The starting design was a nanobody (VHH) modelled against bacterial glycine cleavage system protein H. Every statement about binding here rests on computed structures and computed outcomes, with no measurement behind it. Residues are numbered sequentially along each chain, not by an antibody scheme.

Target: MNPDRLVFPDDLYYDQKHGWASIDNNVVTQGLTDFGQFIAGNIIFIELPIIGKEMIQGKNLLSIESGKWVGRLPAIISGKIIAINEDLRRKPSLINESPYKKGWFVKMEISNQQEILKLMGSGTDLLNDFIKIEIERYKNIFE

Starting design: DVQLVESGGGLVQPGGSLRLSCAASESISGIKSLAWYRQGPGEQRELVAVIVGGVTTAYADSVKGRFTISRDNAKNMVYLLMSNLRPEDTAVYYCNRAGRGPWGQGTQVTVSS

Structure prediction before any mutation:
């Protein structure tokens, strides 16, 4: 797989754990990037958080499983869970099939807007440099 | 691509105020993230303030409480209101779509007694 074909949409923010954030009127939608779903493999299970839970940036948000691998993903920003994607309970592979649309995880009401400064904006040199490092880190998966 | 043109810089004394303006060549109502950056002499360009959507803002620690970013979609303008200016705020200031380049000429702000 040529890693240059992985998609990073405009107007999103990204963290260093392959999460994406779409921010609209102090509400964030979080999911796993195209890169993240590719390196994770086919996702067969997700453990979603409870609506109303307060999350802290960088702390555990949820768990995903792909075959023999289990990964924990951190909250991309601090906030209160106000929605979860129930479709992922029935069809967790939506994360692979539609990472930026049907595969979203949660929506959160942002509790600390300043944390946006710790994220990587789309199209930035910071994001591009991070992706290059991650391509090298996972090169055996892309070959 | 939308062109963003900075203006409003100048020479100001410490403690003074300036309002920087950023005029867009086309509608900004569909642009989520708009930001001000600055670059001092011999320094790397740094993010100063960002506005996401209409009301979500964040500021570098060095300017927090002194600077205010805003946008006026009807006028296709982004603003940076700077108050209580310090010599350390001396820089060329740039408006950008959250660092997506290309960068404009910027507007020089010089804070000096």
């Amino acid at each position: 797989m040529n890693p240059d074909r992985l998609v990073f949409p405009d107007d999103l923010y990204y963290d260093q754990k392959h999460g994406w954030a779409s921010i609209d009127n102090n509400v964030v939608t979080q999911g796993l990037t195209d890169f993240g779903q590719f390196i994770a493999g086919n996702i067969i299970f997700i453990e979603l958080p409870i609506i109303g839970k307060e999350m802290i940036q960088g702390k555990n948000l949820l768990s995903i499983e792909s075959g023999k691998w289990v990964g924990r993903l951190p909250a991309i920003i601090s906030g209160k869970i106000i929605a979860i994607n129930e479709d992922l309970r029935r069809k967790p592979s939506l994360i692979n099939e539609s990472p930026y649309k049907k595969g979203w995880f949660v929506k959160m009401e942002i509790s600390n807007q300043q944390e946006i400064l710790k994220l990587m904006g789309s199209g930035t040199d910071l994001l591009n440099d991070f992706i290059k490092i991650e391509i090298e880190r996972y090169k055996n998966i892309f070959e | 691509d939308v062109q963003l043109v900075e203006s409003g810089g100048g020479l100001v004394q410490p403690g003074g105020s300036l309002r920087l303006s950023c005029a867009a060549s086309e509608s900004i109502s569909g642009i989520k993230s708009l930001a001000w950056y600055r670059q001092g002499p011999g320094e790397q360009r740094e993010l100063v303030a960002v506005i996401v959507g209409g009301v979500t803002t964040a500021y570098a620690d060095s300017v927090k409480g002194r600077f205010t970013i805003s946008r006026d979609n009807a006028k296709n303008m982004v603003y940076l209101l700077m108050s209580n200016l310090r010599p350390e705020d001396t820089a060329v200031y740039y408006c950008n779509r959250a660092g997506r380049g290309p960068w404009g000429q910027g507007t020089q702000v010089t804070v000096s007694s």

In CDR1, binder K32 lay against target D11 and hydrogen-bonded to S22 and the I23 backbone, while binder S33 hydrogen-bonded to target Y13. In CDR2, V52 rested on target Y13 and I23, and T56 met target Q113 and the N26 backbone. Binder T57, A58 and Y59 ran along the target helix carrying Q113, Q114 and L117, flanked by framework residues L47 and K64. In CDR3, R100 formed a salt bridge with target D10.

The first candidate, S33T+G99E, ranked about level with the starting design. Threonine kept a hydroxyl in CDR1 and with it the hydrogen bond to target Y13. In CDR3, G99 had only grazed target G123 and T124, and glutamate found no lasting partner. Binder L47 lost its contact with target L117. The starting design remained the running best.

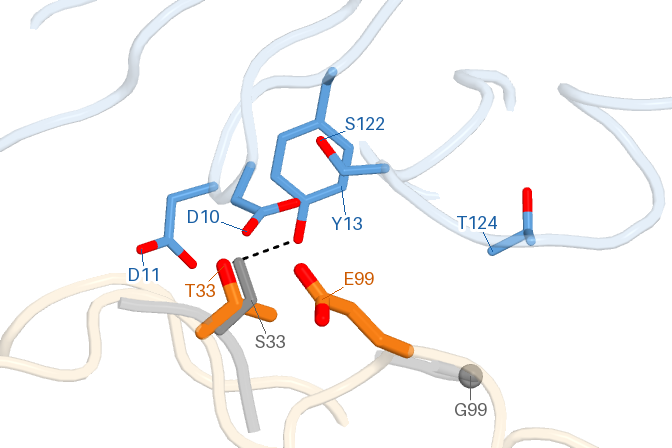
S33T+G99E near target D10, D11, Y13, S122 and T124, with old side chains in gray, new ones in orange and target residues in blue. Each close-up shows one of several predicted models, with close polar atoms joined by dashes; the discussion ignores those that don't recur across predictions.

R100N ranked worse. Arginine had paired with the carboxylate of target D10, whereas the variant could not be placed reliably on the target. A short, neutral, polar side chain apparently offered nothing to replace that interaction.

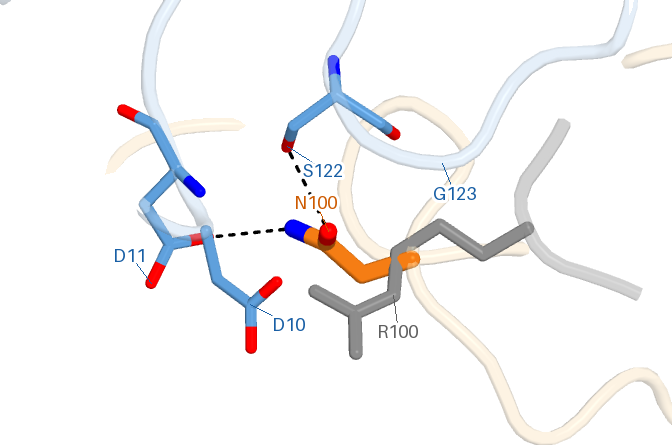
R100N with target D10, D11, S122 and G123.

A58T+Y59S was a far poorer predicted binder. In CDR2, A58 had sat against target Q114 and L117, and the Y59 backbone had hydrogen-bonded to Q114. The modelling gave no dependable complex, and this pair alone could not show which substitution was responsible.

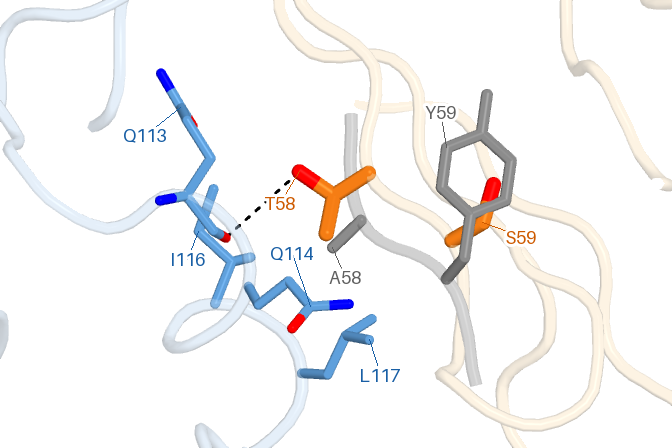
A58T+Y59S beside target Q113, Q114, I116 and L117.

The CDR2 combination V52M+T57Q+Y59L ranked far worse, and its position on the target was uncertain. V52 had covered target Y13 and I23, while the backbones of T57 and Y59 had bonded to target Q113 and Q114. Longer side chains may have crowded this stretch, but the individual effects could not be separated.

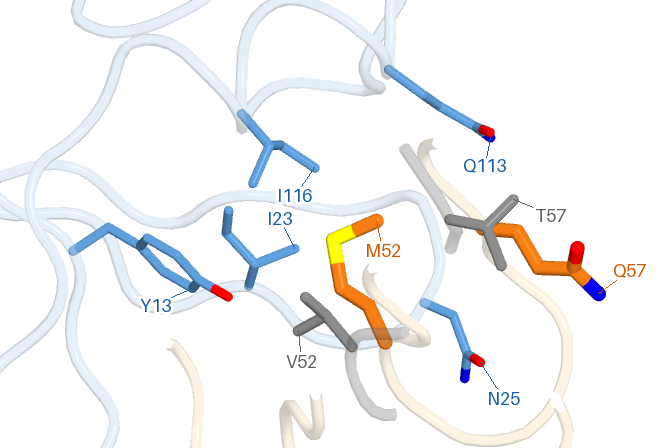
V52M and T57Q with target Y13, I23, N25, Q113 and I116.

On its own, A58T was predicted to bind far more weakly, with no reliable placement. It was therefore sufficient to account for the earlier result with A58T+Y59S. The alanine methyl had fitted against target Q114 and L117, and the likely inference was that the helix left little room for anything larger.

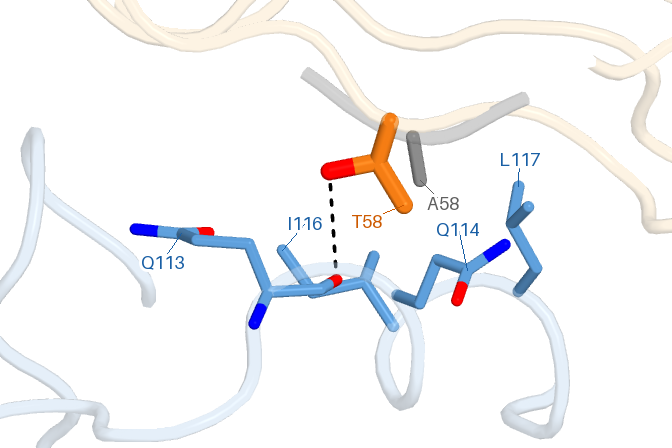
A58T facing target Q113, Q114, I116 and L117.

G30A+S33Q+A58V ranked far below the running best and yielded no trustworthy arrangement. In CDR1, G30 had brushed target D11 and S33 had bonded to target Y13. Valine at binder position 58 resembled threonine in shape, which was consistent with crowding against the target helix, although the CDR1 substitutions may also have contributed.

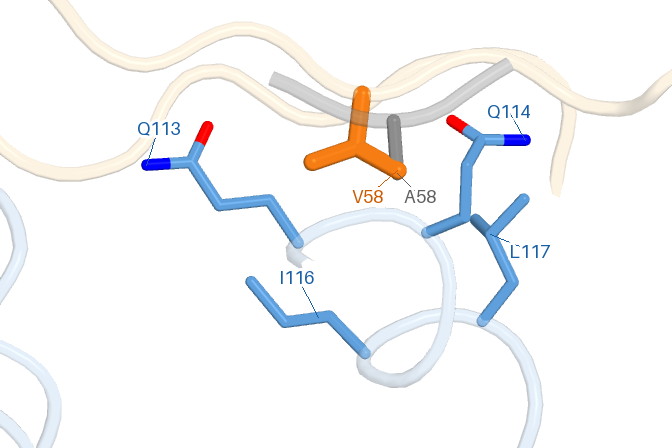
A58V with target Q113, Q114, I116 and L117.

A58Q made a much poorer predicted binder, and its binding mode was unresolved. Glutamine is flexible and does not branch near the backbone, yet it could not stand in for alanine against target Q114 and L117. This suggested a limit on size as well as shape.

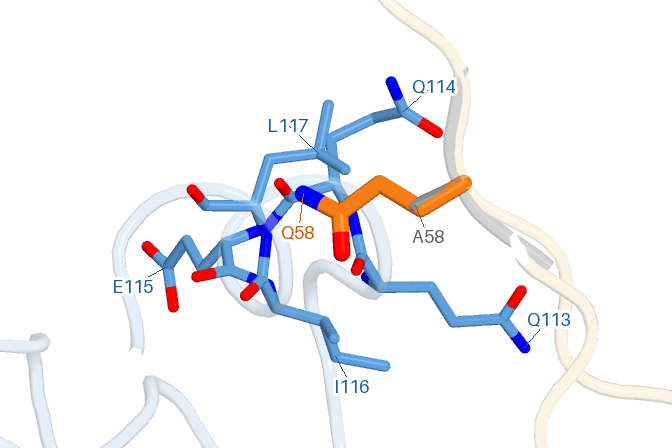
A58Q, laid onto the earlier design's pose, with target Q113, Q114, E115, I116 and L117.

With R100E, the design ranked far worse and could not be docked with confidence. The substitution removed the salt bridge and put a negative charge where arginine had faced target D10. Repulsion would plausibly explain why the drop exceeded that seen with asparagine.

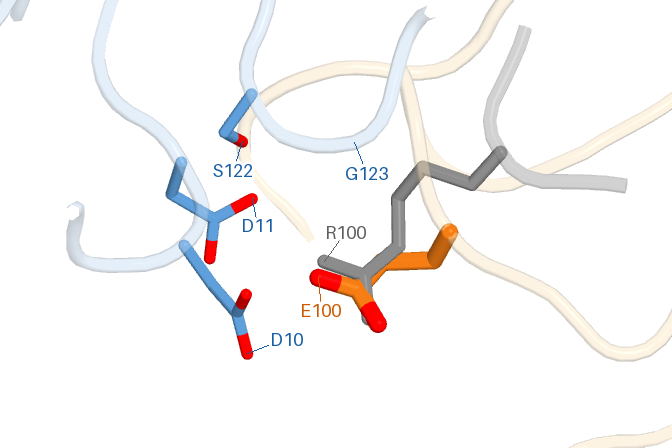
R100E near target D10, D11, S122 and G123.

A98N ranked better and became the running best. This CDR3 alanine had made only a glancing contact with target T124, whereas asparagine reached the ring of target Y13. The gain probably came from filling space beside that tyrosine, since no new hydrogen bond was seen.

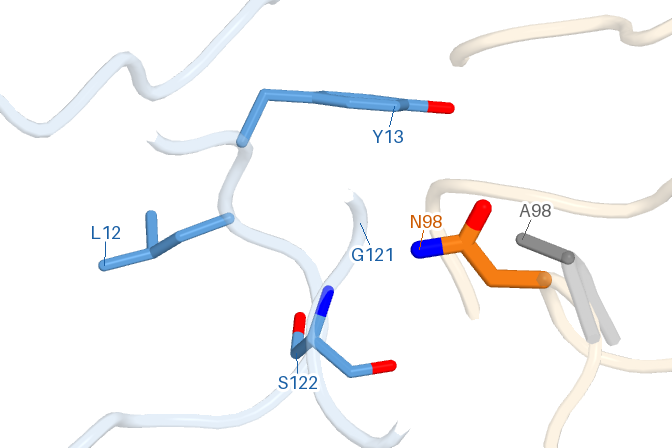
A98N with target L12, Y13, G121 and S122.

Added to that design, S33I+G53S was predicted to bind more tightly and was carried forward. Isoleucine in CDR1 gave up the hydrogen bond to target Y13 and instead nestled against both Y13 and D11, a setting in which nonpolar bulk could cover an aromatic ring. In CDR2, G53 had had no regular partner, while serine hydrogen-bonded to the target I23 backbone. Either change, or both, could have produced the gain.

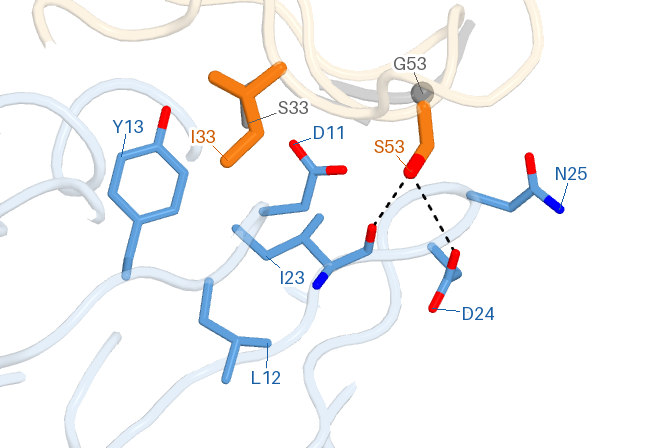
S33I+G53S among target D11, L12, Y13, I23, D24 and N25.

S53I+T57S ranked far worse than the new running best, leaving no credible model of the complex. S53 had bonded to the target I23 backbone, and the T57 backbone to target Q113. Isoleucine added bulk and removed a hydroxyl, a plausible cause, but an effect of the smaller serine at 57 could not be excluded.

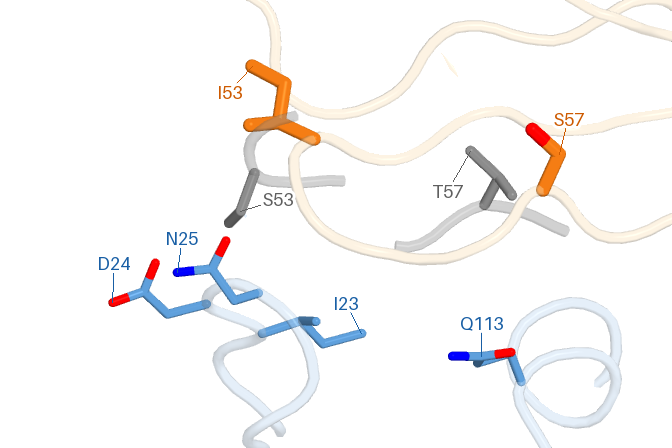
S53I+T57S with target I23, D24, N25 and Q113.

V55I left the ranking essentially unchanged and was not retained. Valine and isoleucine both leaned on target N25, so the extra carbon at this CDR2 position appeared to be accommodated without adding a useful contact.

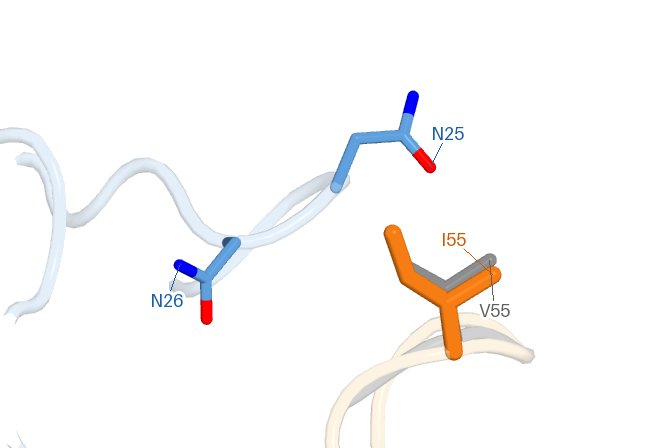
V55I beside target N25 and N26.

For I33R+S53T, predicted binding was far weaker and the placement was unreliable. I33 had fitted against target D11 and Y13, and S53 had bonded to the target I23 backbone. The nearby aspartate did not make arginine a useful replacement in this pair. Arginine may have been too long, or threonine's added methyl may have crowded the target strand.

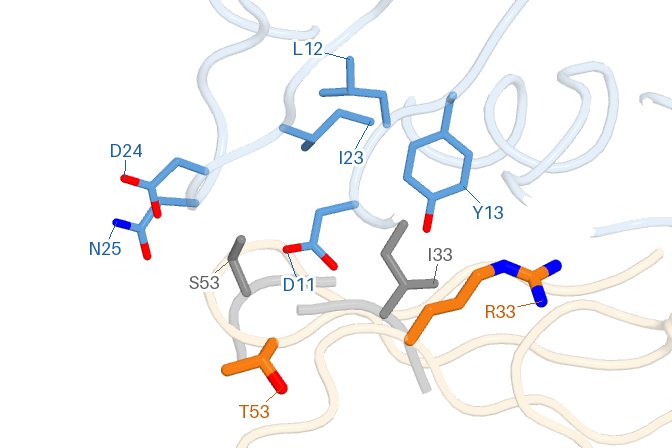
I33R+S53T with target D11, L12, Y13, I23, D24 and N25.

K32L+T56Y was a far poorer predicted binder, with no convincing fit. In the running best, K32 lay against target D11, bonded to it through the backbone, hydrogen-bonded to target S22 and formed a salt bridge with target D24. Leucine could supply neither side-chain bond. T56 had sat against target I23 and Q113 while bonding to the N26 backbone, a space that tyrosine may have overfilled. Neither substitution was tested alone.

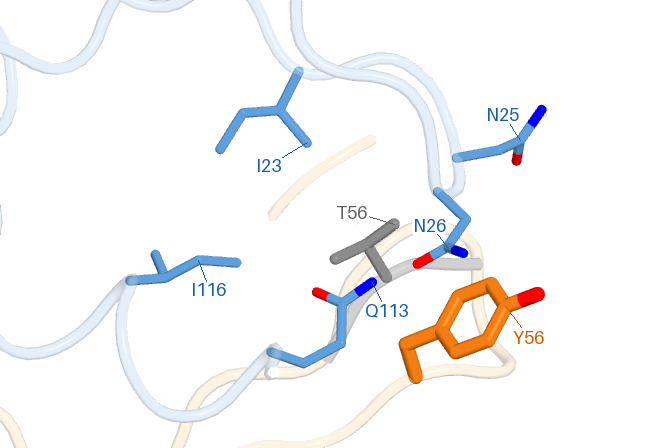
T56Y with target I23, N25, N26, Q113 and I116.

V50F ranked far worse, and the nanobody's position became uncertain. This CDR2 valine had only skimmed target Y13, I116 and L117. Although these neighbors would suit an aromatic ring chemically, the gap was probably too small to hold one.

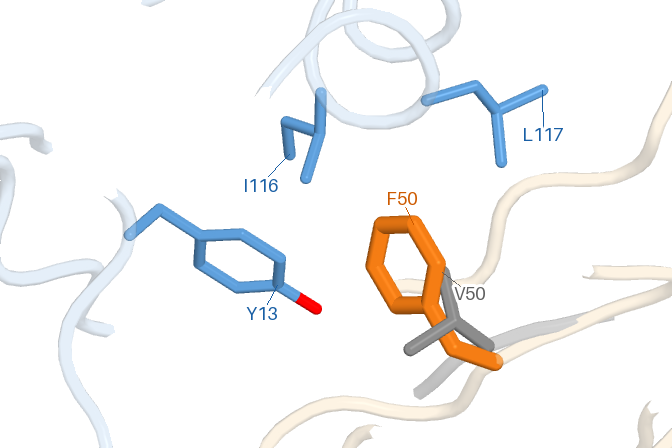
V50F near target Y13, I116 and L117.

The CDR3 pair G99D+R100E was predicted to bind much more weakly. Aspartate made closer contact with target T124 than glycine had, but E100 lost the salt bridge to target D10 and kept only a trace of arginine's contact with G123. Elsewhere, binder R97 lost its salt bridge to target D11, N98 left target Y13, and L47 left target L117. Added negative charge near the target's aspartates probably unsettled the interface, in keeping with R100E alone.

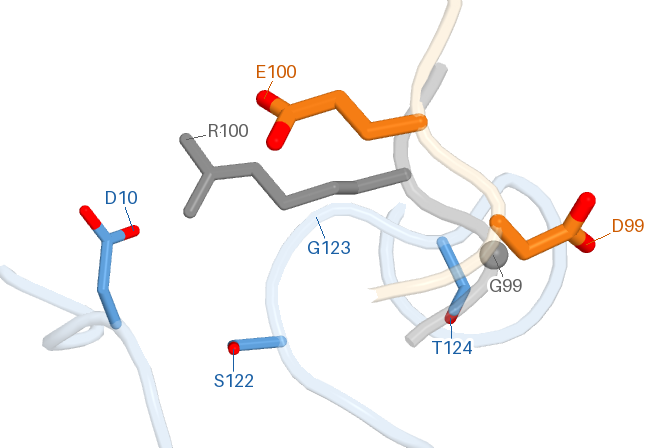
G99D+R100E with target D10, S122, G123 and T124.

S29A+G54Q+V55I ranked better and took over as the running best. Binder position 29 in CDR1 had no persistent target contact before or after. In CDR2, Q54 gained a faint contact with target N25, and I55 lay against N25 as valine had. Binder I33 gained a backbone hydrogen bond to target D11, while S53 lost its bond to the target I23 backbone. These shifts did not clearly explain the improvement. V55I alone had been neutral, which pointed to the other substitutions or to the combination.

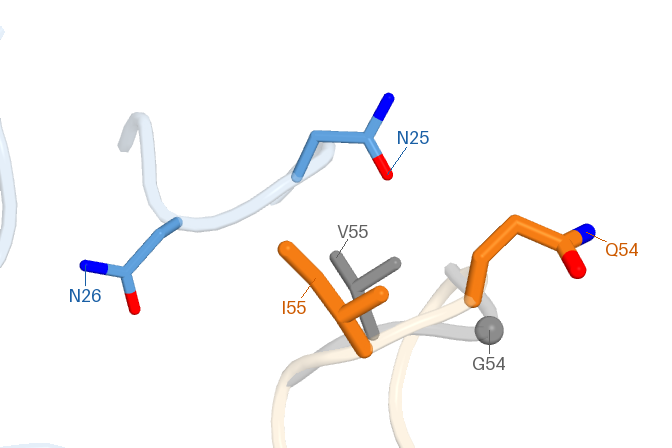
G54Q and V55I beside target N25 and N26.

G30S+R100I ranked about the same as the running best and was not carried forward. Serine, like glycine, only brushed target D11. Isoleucine gave up the salt bridge to target D10 but lay against target G123 and T124. The salt bridge was thus dispensable in this background, possibly because nonpolar contact compensated in a way that asparagine and glutamate had not.

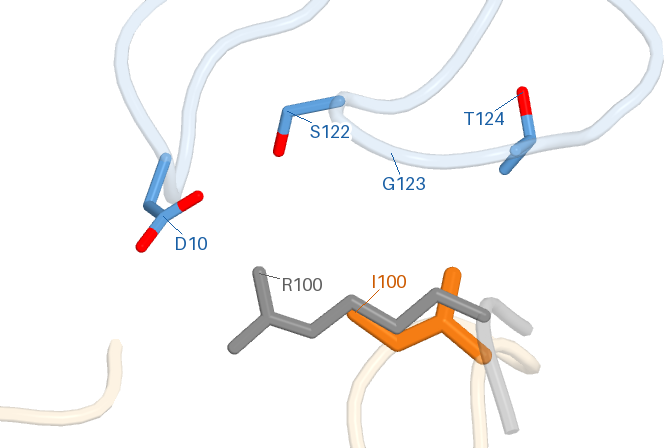
R100I with target D10, S122, G123 and T124.

The best design overall carried S29A+S33I+G53S+G54Q+V55I+A98N. It ranked far better than the starting design, and its interface was predicted with moderate confidence. In this final model, binder S53 hydrogen-bonded to target N25 and binder N98 rested against target G121, so both had changed partners since their introduction.

Final design: DVQLVESGGGLVQPGGSLRLSCAASESIAGIKILAWYRQGPGEQRELVAVIVSQITTAYADSVKGRFTISRDNAKNMVYLLMSNLRPEDTAVYYCNRNGRGPWGQGTQVTVSS

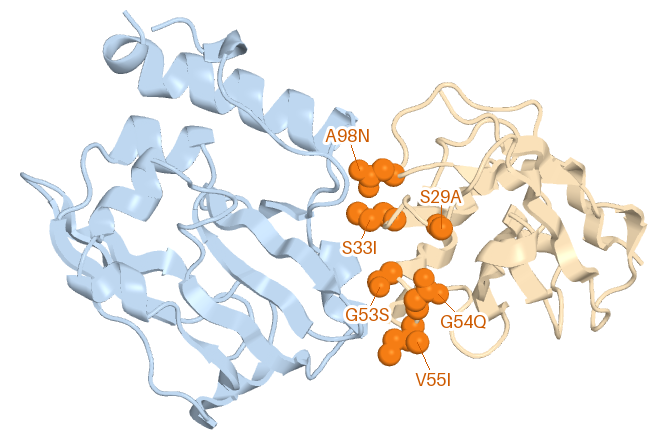
The whole final complex, with the target in pale blue, the binder in pale orange and side chains that differ from the start as orange spheres.

Taken together, the predictions favored a close fit of binder CDR2 along the target's Q113 to L117 helix and neighboring strand. The clearest preference was for alanine at binder position 58, against target Q114 and L117, where every larger residue tried came with a large drop. Valine was likewise preferred to phenylalanine at 50. Binder V52, T56 and the backbones of T57 and Y59 also carried this surface, though they were only changed in combinations.

Around target Y13 and N25, the favored designs had moderate additions of bulk: asparagine at binder position 98, isoleucine at 33 together with serine at 53, and glutamine at 54 together with alanine at 29 and isoleucine at 55. Only A98N was shown to help alone. Near the target's acidic residues, the models paired binder K32 with D24, R97 with D11 and R100 with D10, although isoleucine was tolerated at 100 alongside G30S. The predictions argued against asparagine and especially glutamate at 100, against larger side chains at 50 and 58, and, less directly, against losing K32 or putting a branched residue at 53.